# Fitting a helical minibinder to an aromatic patch with acidic edges

The site on L-2,4-diaminobutyric acid acetyltransferase from Gammaproteobacteria posed a mixed chemical problem. A binder had to cover tryptophan and tyrosine rings, accommodate their polar groups, and sit beside loops rich in aspartate and glutamate. All structures and binding effects described here came from computation, not experiment.

Target sequence: MRNENTAMHIPDGRQSETILRTPTADDGPSVHQLISRCPPLDENSVYCNLLQCTHWASTCVIAETADEADESGKKTPGGFISGYLLPEDANTLFIWQVAVDRTMRGKGLAGKMLRAILARDACRTVSHLQTTINPSNQASWKLFEKLAQDLGADMQRRTLFDASQFSDDHEEEVLLTIGPFDPSCLRD

Starting 88-residue minibinder: MTPEEQRILTMMLQVVHQLQRRRGRSFSLSPEQVREIVEFLRARGLDAERFRELVRRAANATTPAEREAAQEALSKEVLAQGRAIEAQ

The predicted pose of the binder on its target:
């Protein structure tokens, strides 16, 4: 007497497990497309994204859904973070961009991605994180404030600005430094 | 990629990032950083003098419009040099 109601409730595959992984060269173009869908972010050349996904892959991360693909059958990432160790100070990880697709927001994904980078062998001696944030970007402030809190780390802010006398002014930027912290607790 | 190549390419990526965020604003590379990139390009047989000239042009620009144009040219040159390093 049990009635199976599968026709009315087809499972939605969109909510599959999210996978965080190191990018490869094949990811450059799809990362470029993701960033173009995140309008506040400045677009990089495809070549710049290829460099991030190859030579800097160890300090970058891709988020994707295991089952989801675009109309062509190719997966597109739901998130991407690019970073690099400062060439003058390998104890500092610089975060260039944090991109999260609109459909993946509200899940704490950006924080999970940052922690995944910090947990890598490439970051085992990292004690500080830096990034630049526009003062009005509340989402980025909340993200990095929570990260600093979770790491038990101090935050320092320094305004970066120059004299601009034209109507095409960019908002002043803040250099945020988080640290010191010990990333070893993230590598469990 | 060698550690020296990675260090230099990271410095070049920093230049691209700074130019992207500064768009017509003042921008300064340290003389030491410029020298290191120039020396590396020369050692690889690449056009270090074009890179140096574009750095100088961006540093000497006197209006935001002139500065933005010089910064865009420098950014394109840095990316072209990155491709050239990888092609070797």
């Amino acid at each position: 007497m049990r009635n199976e109601n599968t026709a009315m409730h087809i499972p939605d595959g969109r909510q599959s497990e999210t996978i965080l992984r190191t990018p490869t060269a094949d990811d450059g173009p799809s990362v470029h497309q993701l960033i173009s869908r995140c309008p506040p972010l400045d677009e990089n050349s495809v070549y710049c994204n290829l460099l991030q996904c190859t030579h800097w892959a160890s300090t970058c991360v891709i988020a994707e859904t295991a089952d989801e693909a675009d109309e062509s059958g190719k997966k597109t990432p739901g998130g991407f973070i690019s970073g690099y160790l400062l060439p003058e100070d390998a104890n500092t990880l610089f975060i260039w961009q944090v991109a999260v697709d609109r459909t993946m927001r509200g899940k704490g994904l950006a924080g999970k991605m940052l922690r995944a980078i910090l947990a890598r062998d490439a970051c085992r001696t990292v004690s500080h994180l830096q990034t630049t944030i526009n003062p009005s970007n509340q989402a980025s402030w909340k993200l990095f404030e929570k990260l600093a809190q979770d790491l038990g780390a101090d935050m320092q802010r320094r305004t970066l600005f120059d004299a601009s006398q034209f109507s095409d002014d960019h908002e002043e930027e803040v250099l945020l430094t988080i640290g010191p912290f010990d990333p070893s607790c993230l590598r469990d | 990629m060698t550690p020296e190549e990675q260090r230099i390419l990271t410095m070049m990526l920093q230049v691209v990032h700074q130019l992207q965020r500064r768009r017509g604003r003042s921008f300064s590379l340290s003389p030491e950083q410029v020298r290191e990139i120039v020396e590396f390009l020369r050692a690889r047989g690449l056009d270090a003098e074009r890179f140096r000239e574009l750095v100088r042009r961006a540093a000497n620009a006197t209006t935001p419009a002139e500065r933005e144009a010089a910064q865009e040219a420098l950014s394109k040159e840095v990316l072209a040099q990155g491709r050239a390093i990888e092609a070797q």

In the starting model, binder helix 1 crossed the target's Trp56, Tyr84, Pro87 and Trp96, while helix 4 met the target's Tyr47 and His55. Each variant was made from, and compared with, the parent sequence, meaning the best design up to that point.

## The contact helices and their surroundings

The first variant, Q14K with L79I, was predicted to bind far worse. Binder Gln14 in helix 1 had rested against target Tyr84 and Pro87, and binder Leu79 in helix 4 against target Tyr47. The variant could not be placed reliably, so its contacts were unknown and neither mutation could be singled out.

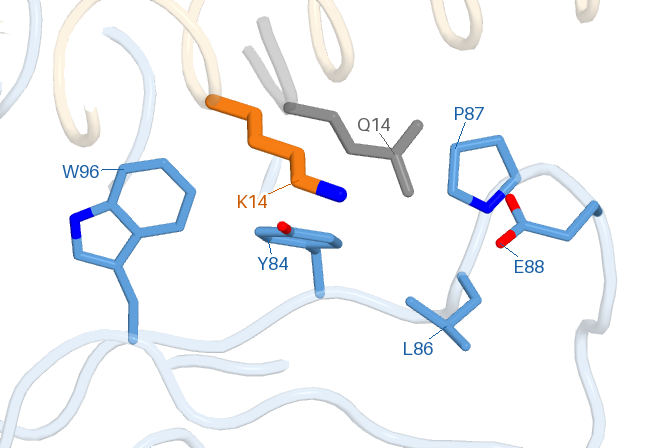
Q14K near target Tyr84 and Pro87, with the old side chain gray, the new one orange and target residues blue. In every panel, a dashed line is a polar contact in that particular model; the text follows the consensus of the predictions, so the two can differ.

Pairing Q14E with P64D gave a variant predicted to bind worse. Binder Glu14 kept glutamine's packing partners, and Asp64 in helix 4 only grazed target Ser167, where proline had made no lasting contact. Added negative charge near an acidic surface may have been the cost.

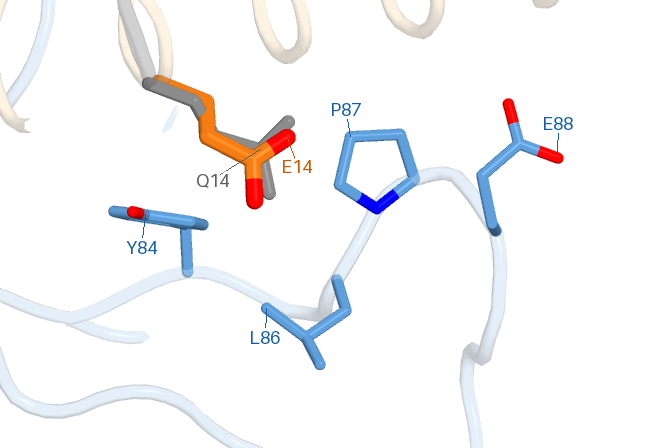
Q14E beside target Tyr84, Pro87 and Glu88.

With R25K and L79Q, predicted binding stayed about the same. Binder loop residue 25 moved from target Glu171 to His170. Binder Gln79 still lay against target Tyr47, and also touched Cys48 and hydrogen-bonded to Ser45. A polar side chain seemed tolerable there, but neither mutation was kept.

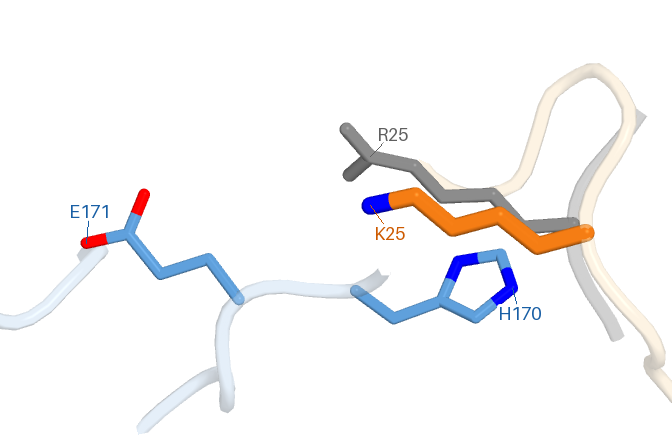
R25K near target His170 and Glu171, with the old binder laid onto the new pose.

The variant carrying E5D and N60R was predicted to bind better. Neither position, in helices 1 and 3 respectively, touched the target steadily before or after. Elsewhere, binder His17 gained a hydrogen bond to target Tyr84 while other contacts came and went, leaving no direct explanation. Both mutations entered the parent sequence.

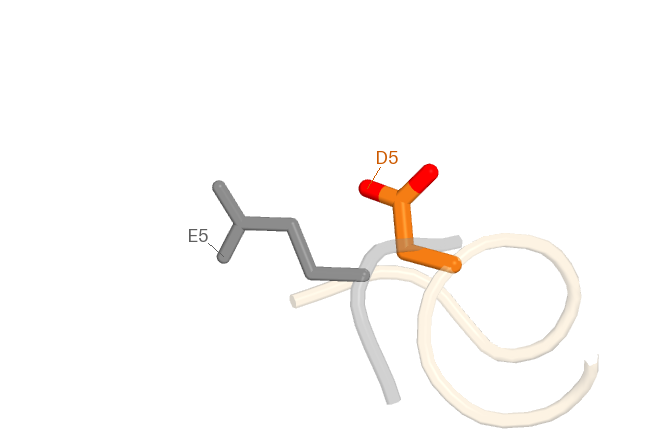
E5D, with no target residue close enough to be drawn.

H17G and R83I together left predicted binding essentially unchanged, and were not retained. Binder His17 in helix 1 had hydrogen-bonded to target Tyr84 and Trp96 and leaned on Phe94 and Trp96, whereas glycine scarcely reached Trp96. In helix 4, binder Ile83 kept arginine's contact with target Tyr47 and added Leu51. That nonpolar packing may have offset the missing ring.

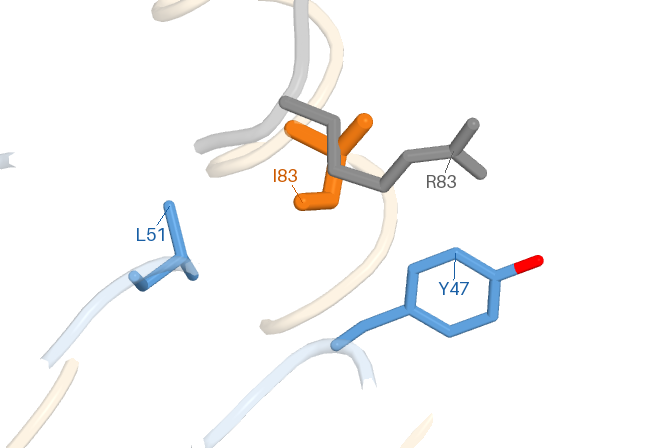
R83I beside target Tyr47 and Leu51.

## Helix 1 along the target's tryptophans

L13Y with Q20N was predicted to bind far worse. Binder Leu13 had nestled among target Trp56, Tyr84 and Trp96, and binder Gln20 had touched target Asp42 and hydrogen-bonded to Asn44. No trustworthy arrangement emerged for the variant. Tyrosine may have crowded the rings, or the shorter asparagine may have fallen short of its partner.

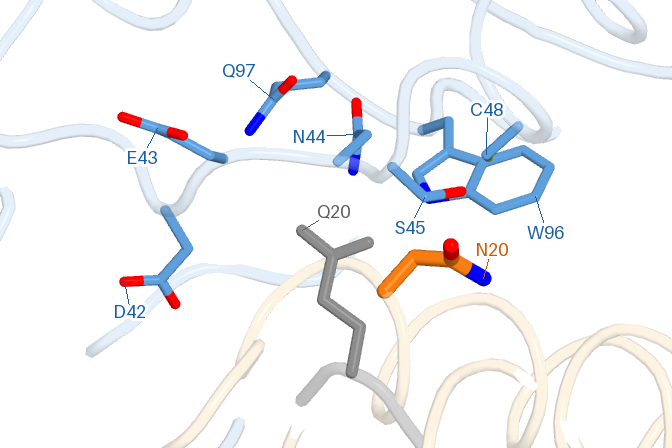
Q20N near target Asp42, Asn44 and Trp96.

Introducing glutamates through R7E and H17E also made predicted binding much worse. Binder Arg7 had lain against target Pro87, which Glu7 hardly reached. Binder Glu17 stayed against target Phe94 and Trp96 but lost histidine's hydrogen bonds. Holding a carboxylate against aromatic rings without a polar partner was a plausible penalty.

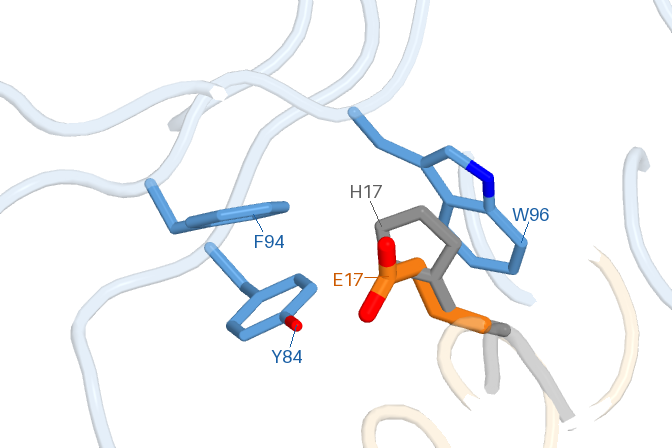
H17E among target Tyr84, Phe94 and Trp96.

M1Q and Q20E produced a variant predicted to bind better. Binder residue 1 only brushed target His55 in either form. Binder Glu20 kept the hydrogen bond to target Asn44 and added packing and a hydrogen bond with Trp96, whose ring NH suits a carboxylate. That may have outweighed the like charge of target Asp42 nearby. The binder also shifted, bringing its Glu72 and Ser75 onto target Tyr47. Both mutations were carried forward.

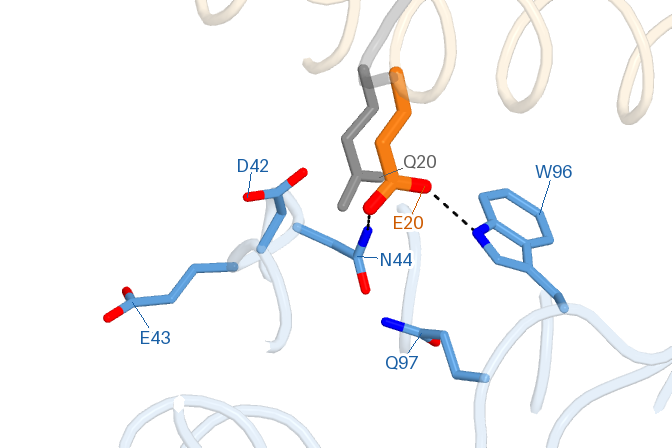
Q20E near target Asp42, Asn44 and Trp96.

Against this new parent sequence, Q6G plus L13F was predicted to bind far worse. Binder Gln6 had hydrogen-bonded to the backbone of target His55, and binder Leu13 had sat between target Leu51 and the aromatic rings. The variant had no dependable placement. Glycine removed a bonding side chain and could have loosened the helix, while phenylalanine may have been too bulky.

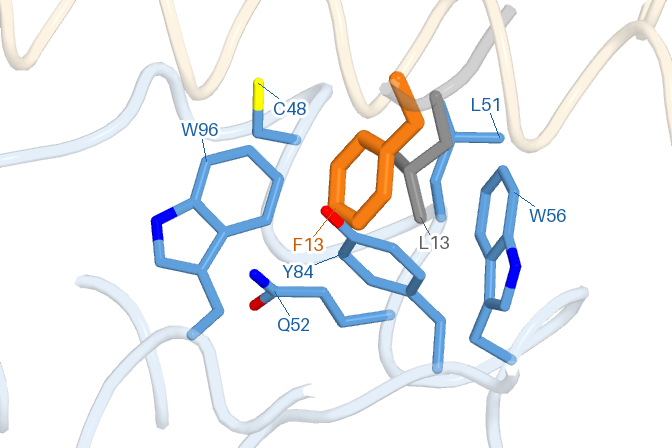
L13F among target Leu51, Trp56, Tyr84 and Trp96.

## Helix 4 and the target's Tyr47

Combining H17Y with L79W made predicted binding far worse. Binder Tyr17 hydrogen-bonded to target Thr132 instead of Tyr84. Binder Trp79 spread over target Tyr47, Cys48 and Leu51, where leucine had touched only Leu51. The binder moved and its Glu72 and Ser75 left target Tyr47, suggesting that the larger rings displaced a more favorable arrangement.

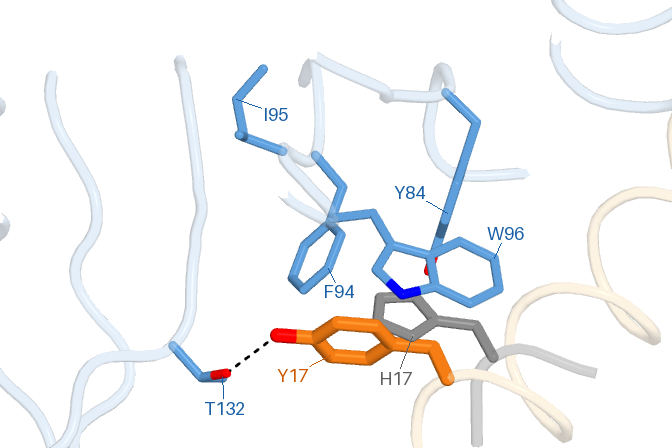
H17Y near target Tyr84, Phe94, Trp96 and Thr132.

The R22K and S75T variant was likewise predicted to bind much worse. Binder loop residue 22 lost a faint contact with target Asp162. Binder Ser75 had fitted against target Tyr47 and Cys48, but threonine held neither as the binder shifted. Its extra methyl group may have obstructed that close approach.

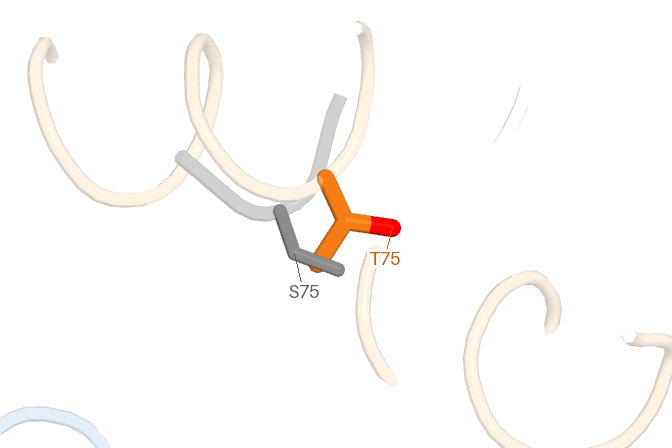
S75T, with the old binder laid onto the new pose and no target residue close enough to be drawn.

For T10S with K76D, the prediction was worse binding. In helix 1, binder Ser10 preserved the hydrogen bond to target Trp56 but lost threonine's packing against Trp56, Tyr84 and Pro87, probably for want of the methyl group. Binder Asp76 gave up lysine's contact with target Tyr47, and the pose moved. Either shortening could have contributed.

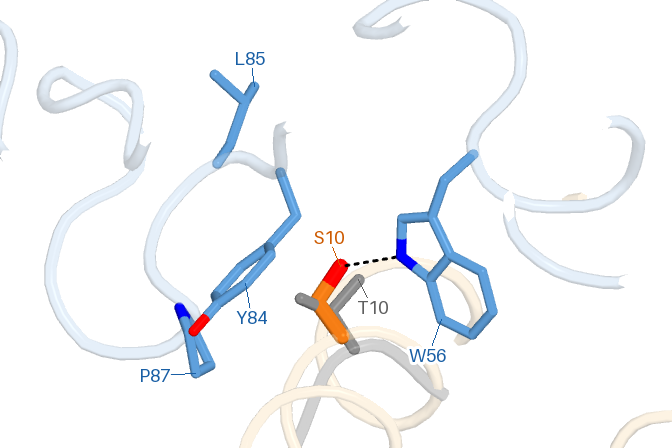
T10S beside target Trp56, Tyr84 and Pro87.

R21A and E86D together were predicted to bind far worse. Alanine removed the salt bridge from binder loop residue Arg21 to target Glu173, along with packing against Thr132. In helix 4, binder Asp86 still touched target His55 and gained a hydrogen bond to it. The lost charge pair looked the likelier cause, although the whole binder also shifted.

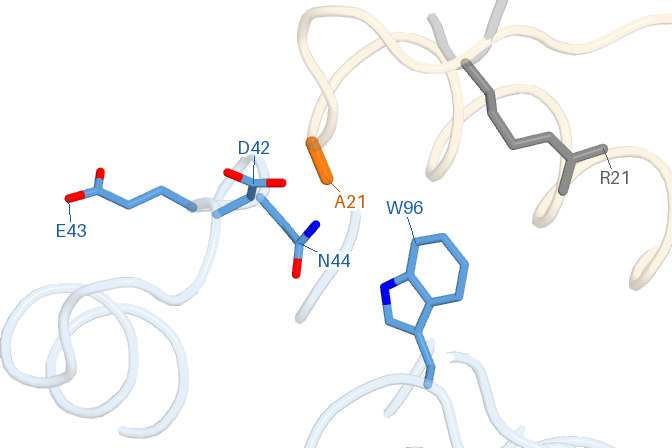
R21A with target Asp42, Glu43, Asn44 and Trp96, the old binder laid onto the new pose.

With L29P and E68K, the design was predicted to bind better. Neither loop position 29 nor helix 4 position 68 made a lasting target contact in either form. Elsewhere, binder Glu20 gained target Cys48, and binder Leu79 gained target Leu50 and Thr54. Proline might have stiffened the loop, or lysine complemented the acidic target, but the contacts established neither idea. Both mutations joined the parent sequence.

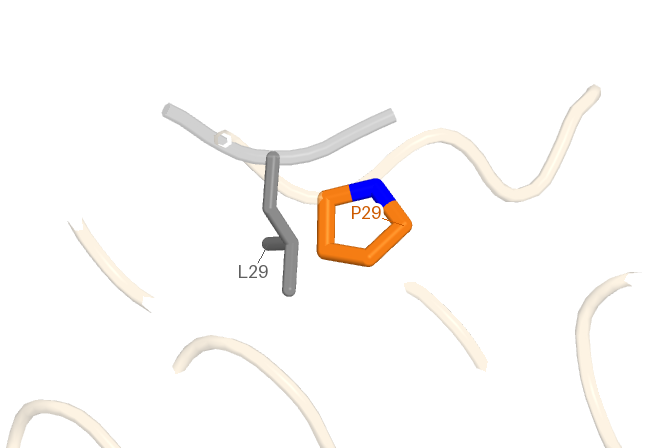
L29P, with no target residue near enough to be shown.

## Around the target's Cys48 and Trp96

V16P with S75A led to far worse predicted binding. Binder Val16 had lightly touched target Cys48, Leu51 and Trp96, and proline brushed only Cys48. Binder Ala75 kept serine's contacts. Proline lacks the backbone NH that a helix needs, so distortion of helix 1 was a reasonable inference, consistent with binder Arg21 losing its salt bridge.

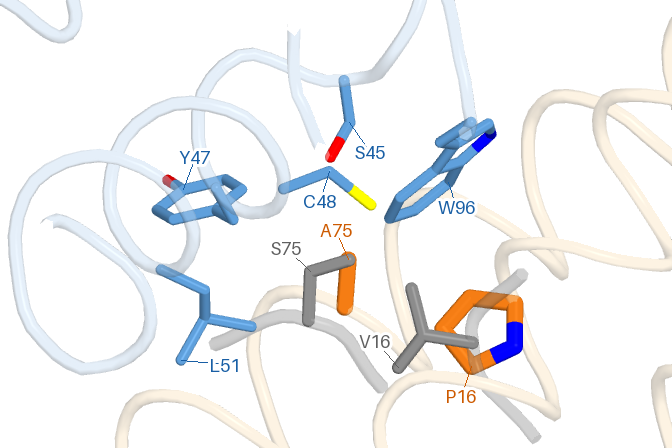
S75A and V16P near target Tyr47, Cys48, Leu51 and Trp96.

A variant with L13W and E20N was predicted to bind far worse too. Binder Trp13 retained leucine's aromatic partners and added target Cys48, Leu51 and Gln52. Binder Asn20 lost the hydrogen bond to target Asn44, and binder His17 lost its bond to target Trp96. The broader packing apparently did not compensate, and may itself have disturbed its neighbors.

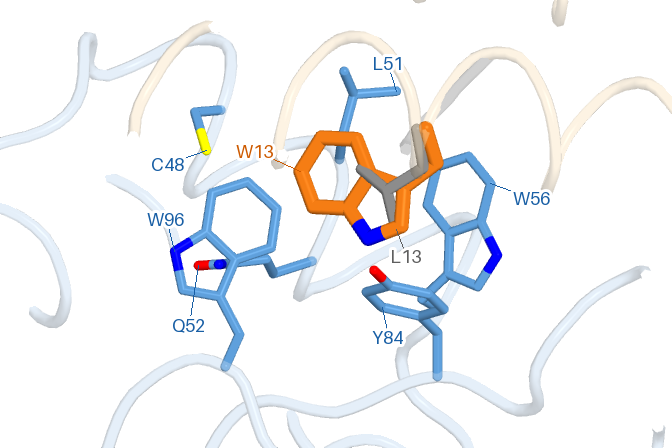
L13W among target Cys48, Leu51, Gln52, Trp56, Tyr84 and Trp96.

E20Q and P29L, both returns to starting residues, made predicted binding worse. Binder Gln20 hydrogen-bonded to target Asn44 and Trp96 but lacked glutamate's packing against Asn44 and Cys48. Binder residue 29 remained out of contact, while binder Arg25 lost a hydrogen bond to the backbone of target Glu171. This supported keeping Glu20 and Pro29 in the binder without separating their effects.

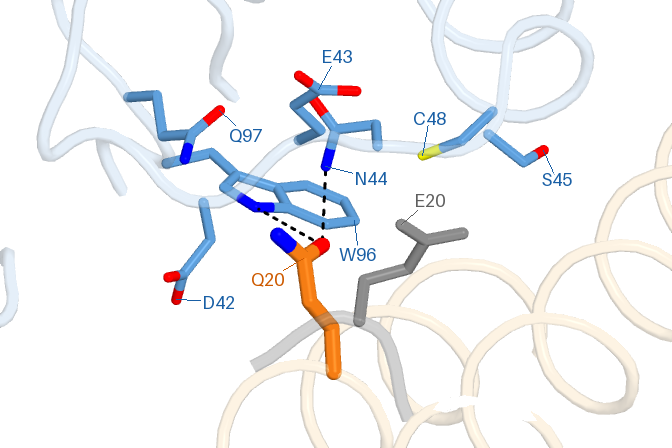
E20Q near target Asn44, Cys48 and Trp96.

The combination of L13I and E72D was predicted to bind worse. Binder Ile13 kept target Trp56 and Trp96 but exchanged Tyr84 for Leu51. In helix 4, binder Asp72 hydrogen-bonded to target Ser45, which glutamate had only skimmed. Binder Glu20 and Leu79 also lost packing, so isoleucine's different branching may have altered the fit nearby.

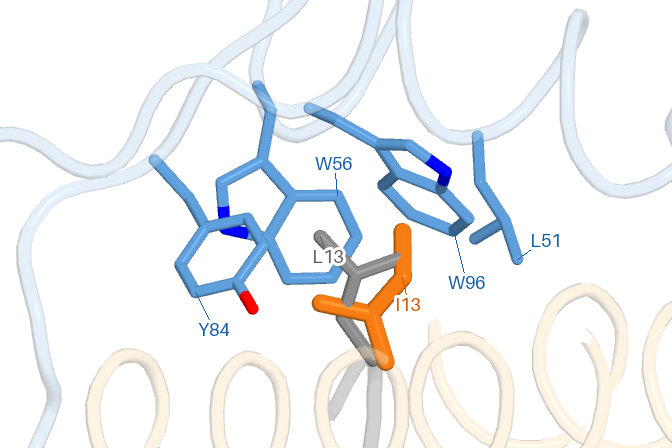
L13I among target Leu51, Trp56, Tyr84 and Trp96.

## The interface as a whole

The best design was the variant that added L29P and E68K to the earlier E5D, N60R, M1Q and Q20E. It was predicted to bind far better than the start, with a confidently modelled interface.

Final sequence: QTPEDQRILTMMLQVVHQLERRRGRSFSPSPEQVREIVEFLRARGLDAERFRELVRRAARATTPAERKAAQEALSKEVLAQGRAIEAQ

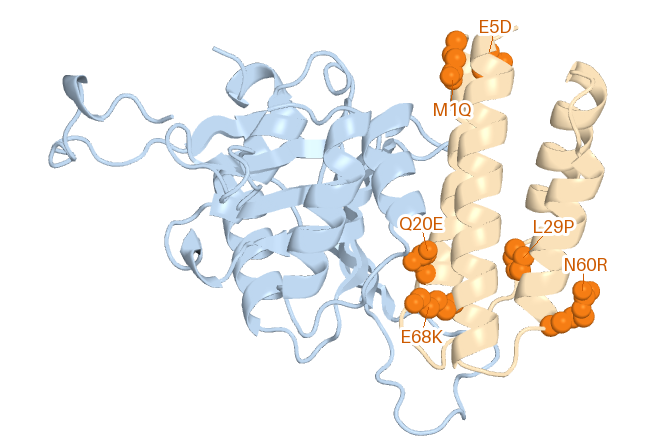
The final complex, with the target pale blue, the binder pale orange and side chains that differ from the start as orange spheres.

The predictions favored an unbroken helix 1 with closely fitting side chains across the target's aromatic patch. Binder Thr10 supplied both a hydroxyl for target Trp56 and nonpolar packing, Leu13 a medium-sized hydrophobic group, and Gln6 and Gln14 neutral amides. Binder His17 offered a small hydrogen-bonding ring, although glycine was tolerated alongside R83I. At the polar edge, the models favored binder Glu20 reaching target Asn44 and Trp96, and binder Arg21 pairing with target Glu173. On helix 4, they favored small Ser75 and long Lys76 against target Tyr47, with binder Leu79 on target Leu50, Leu51 and Thr54.

Predicted binding fell in variants with aromatic residues or isoleucine at binder position 13, a charge at 14, proline at 16, glutamate or tyrosine at 17, threonine at 75, or shorter side chains at 10, 20 and 21. Because mutations came in pairs, each of these warnings remained an inference. Overall, the predictions favored side chains of matching length and shape over added bulk.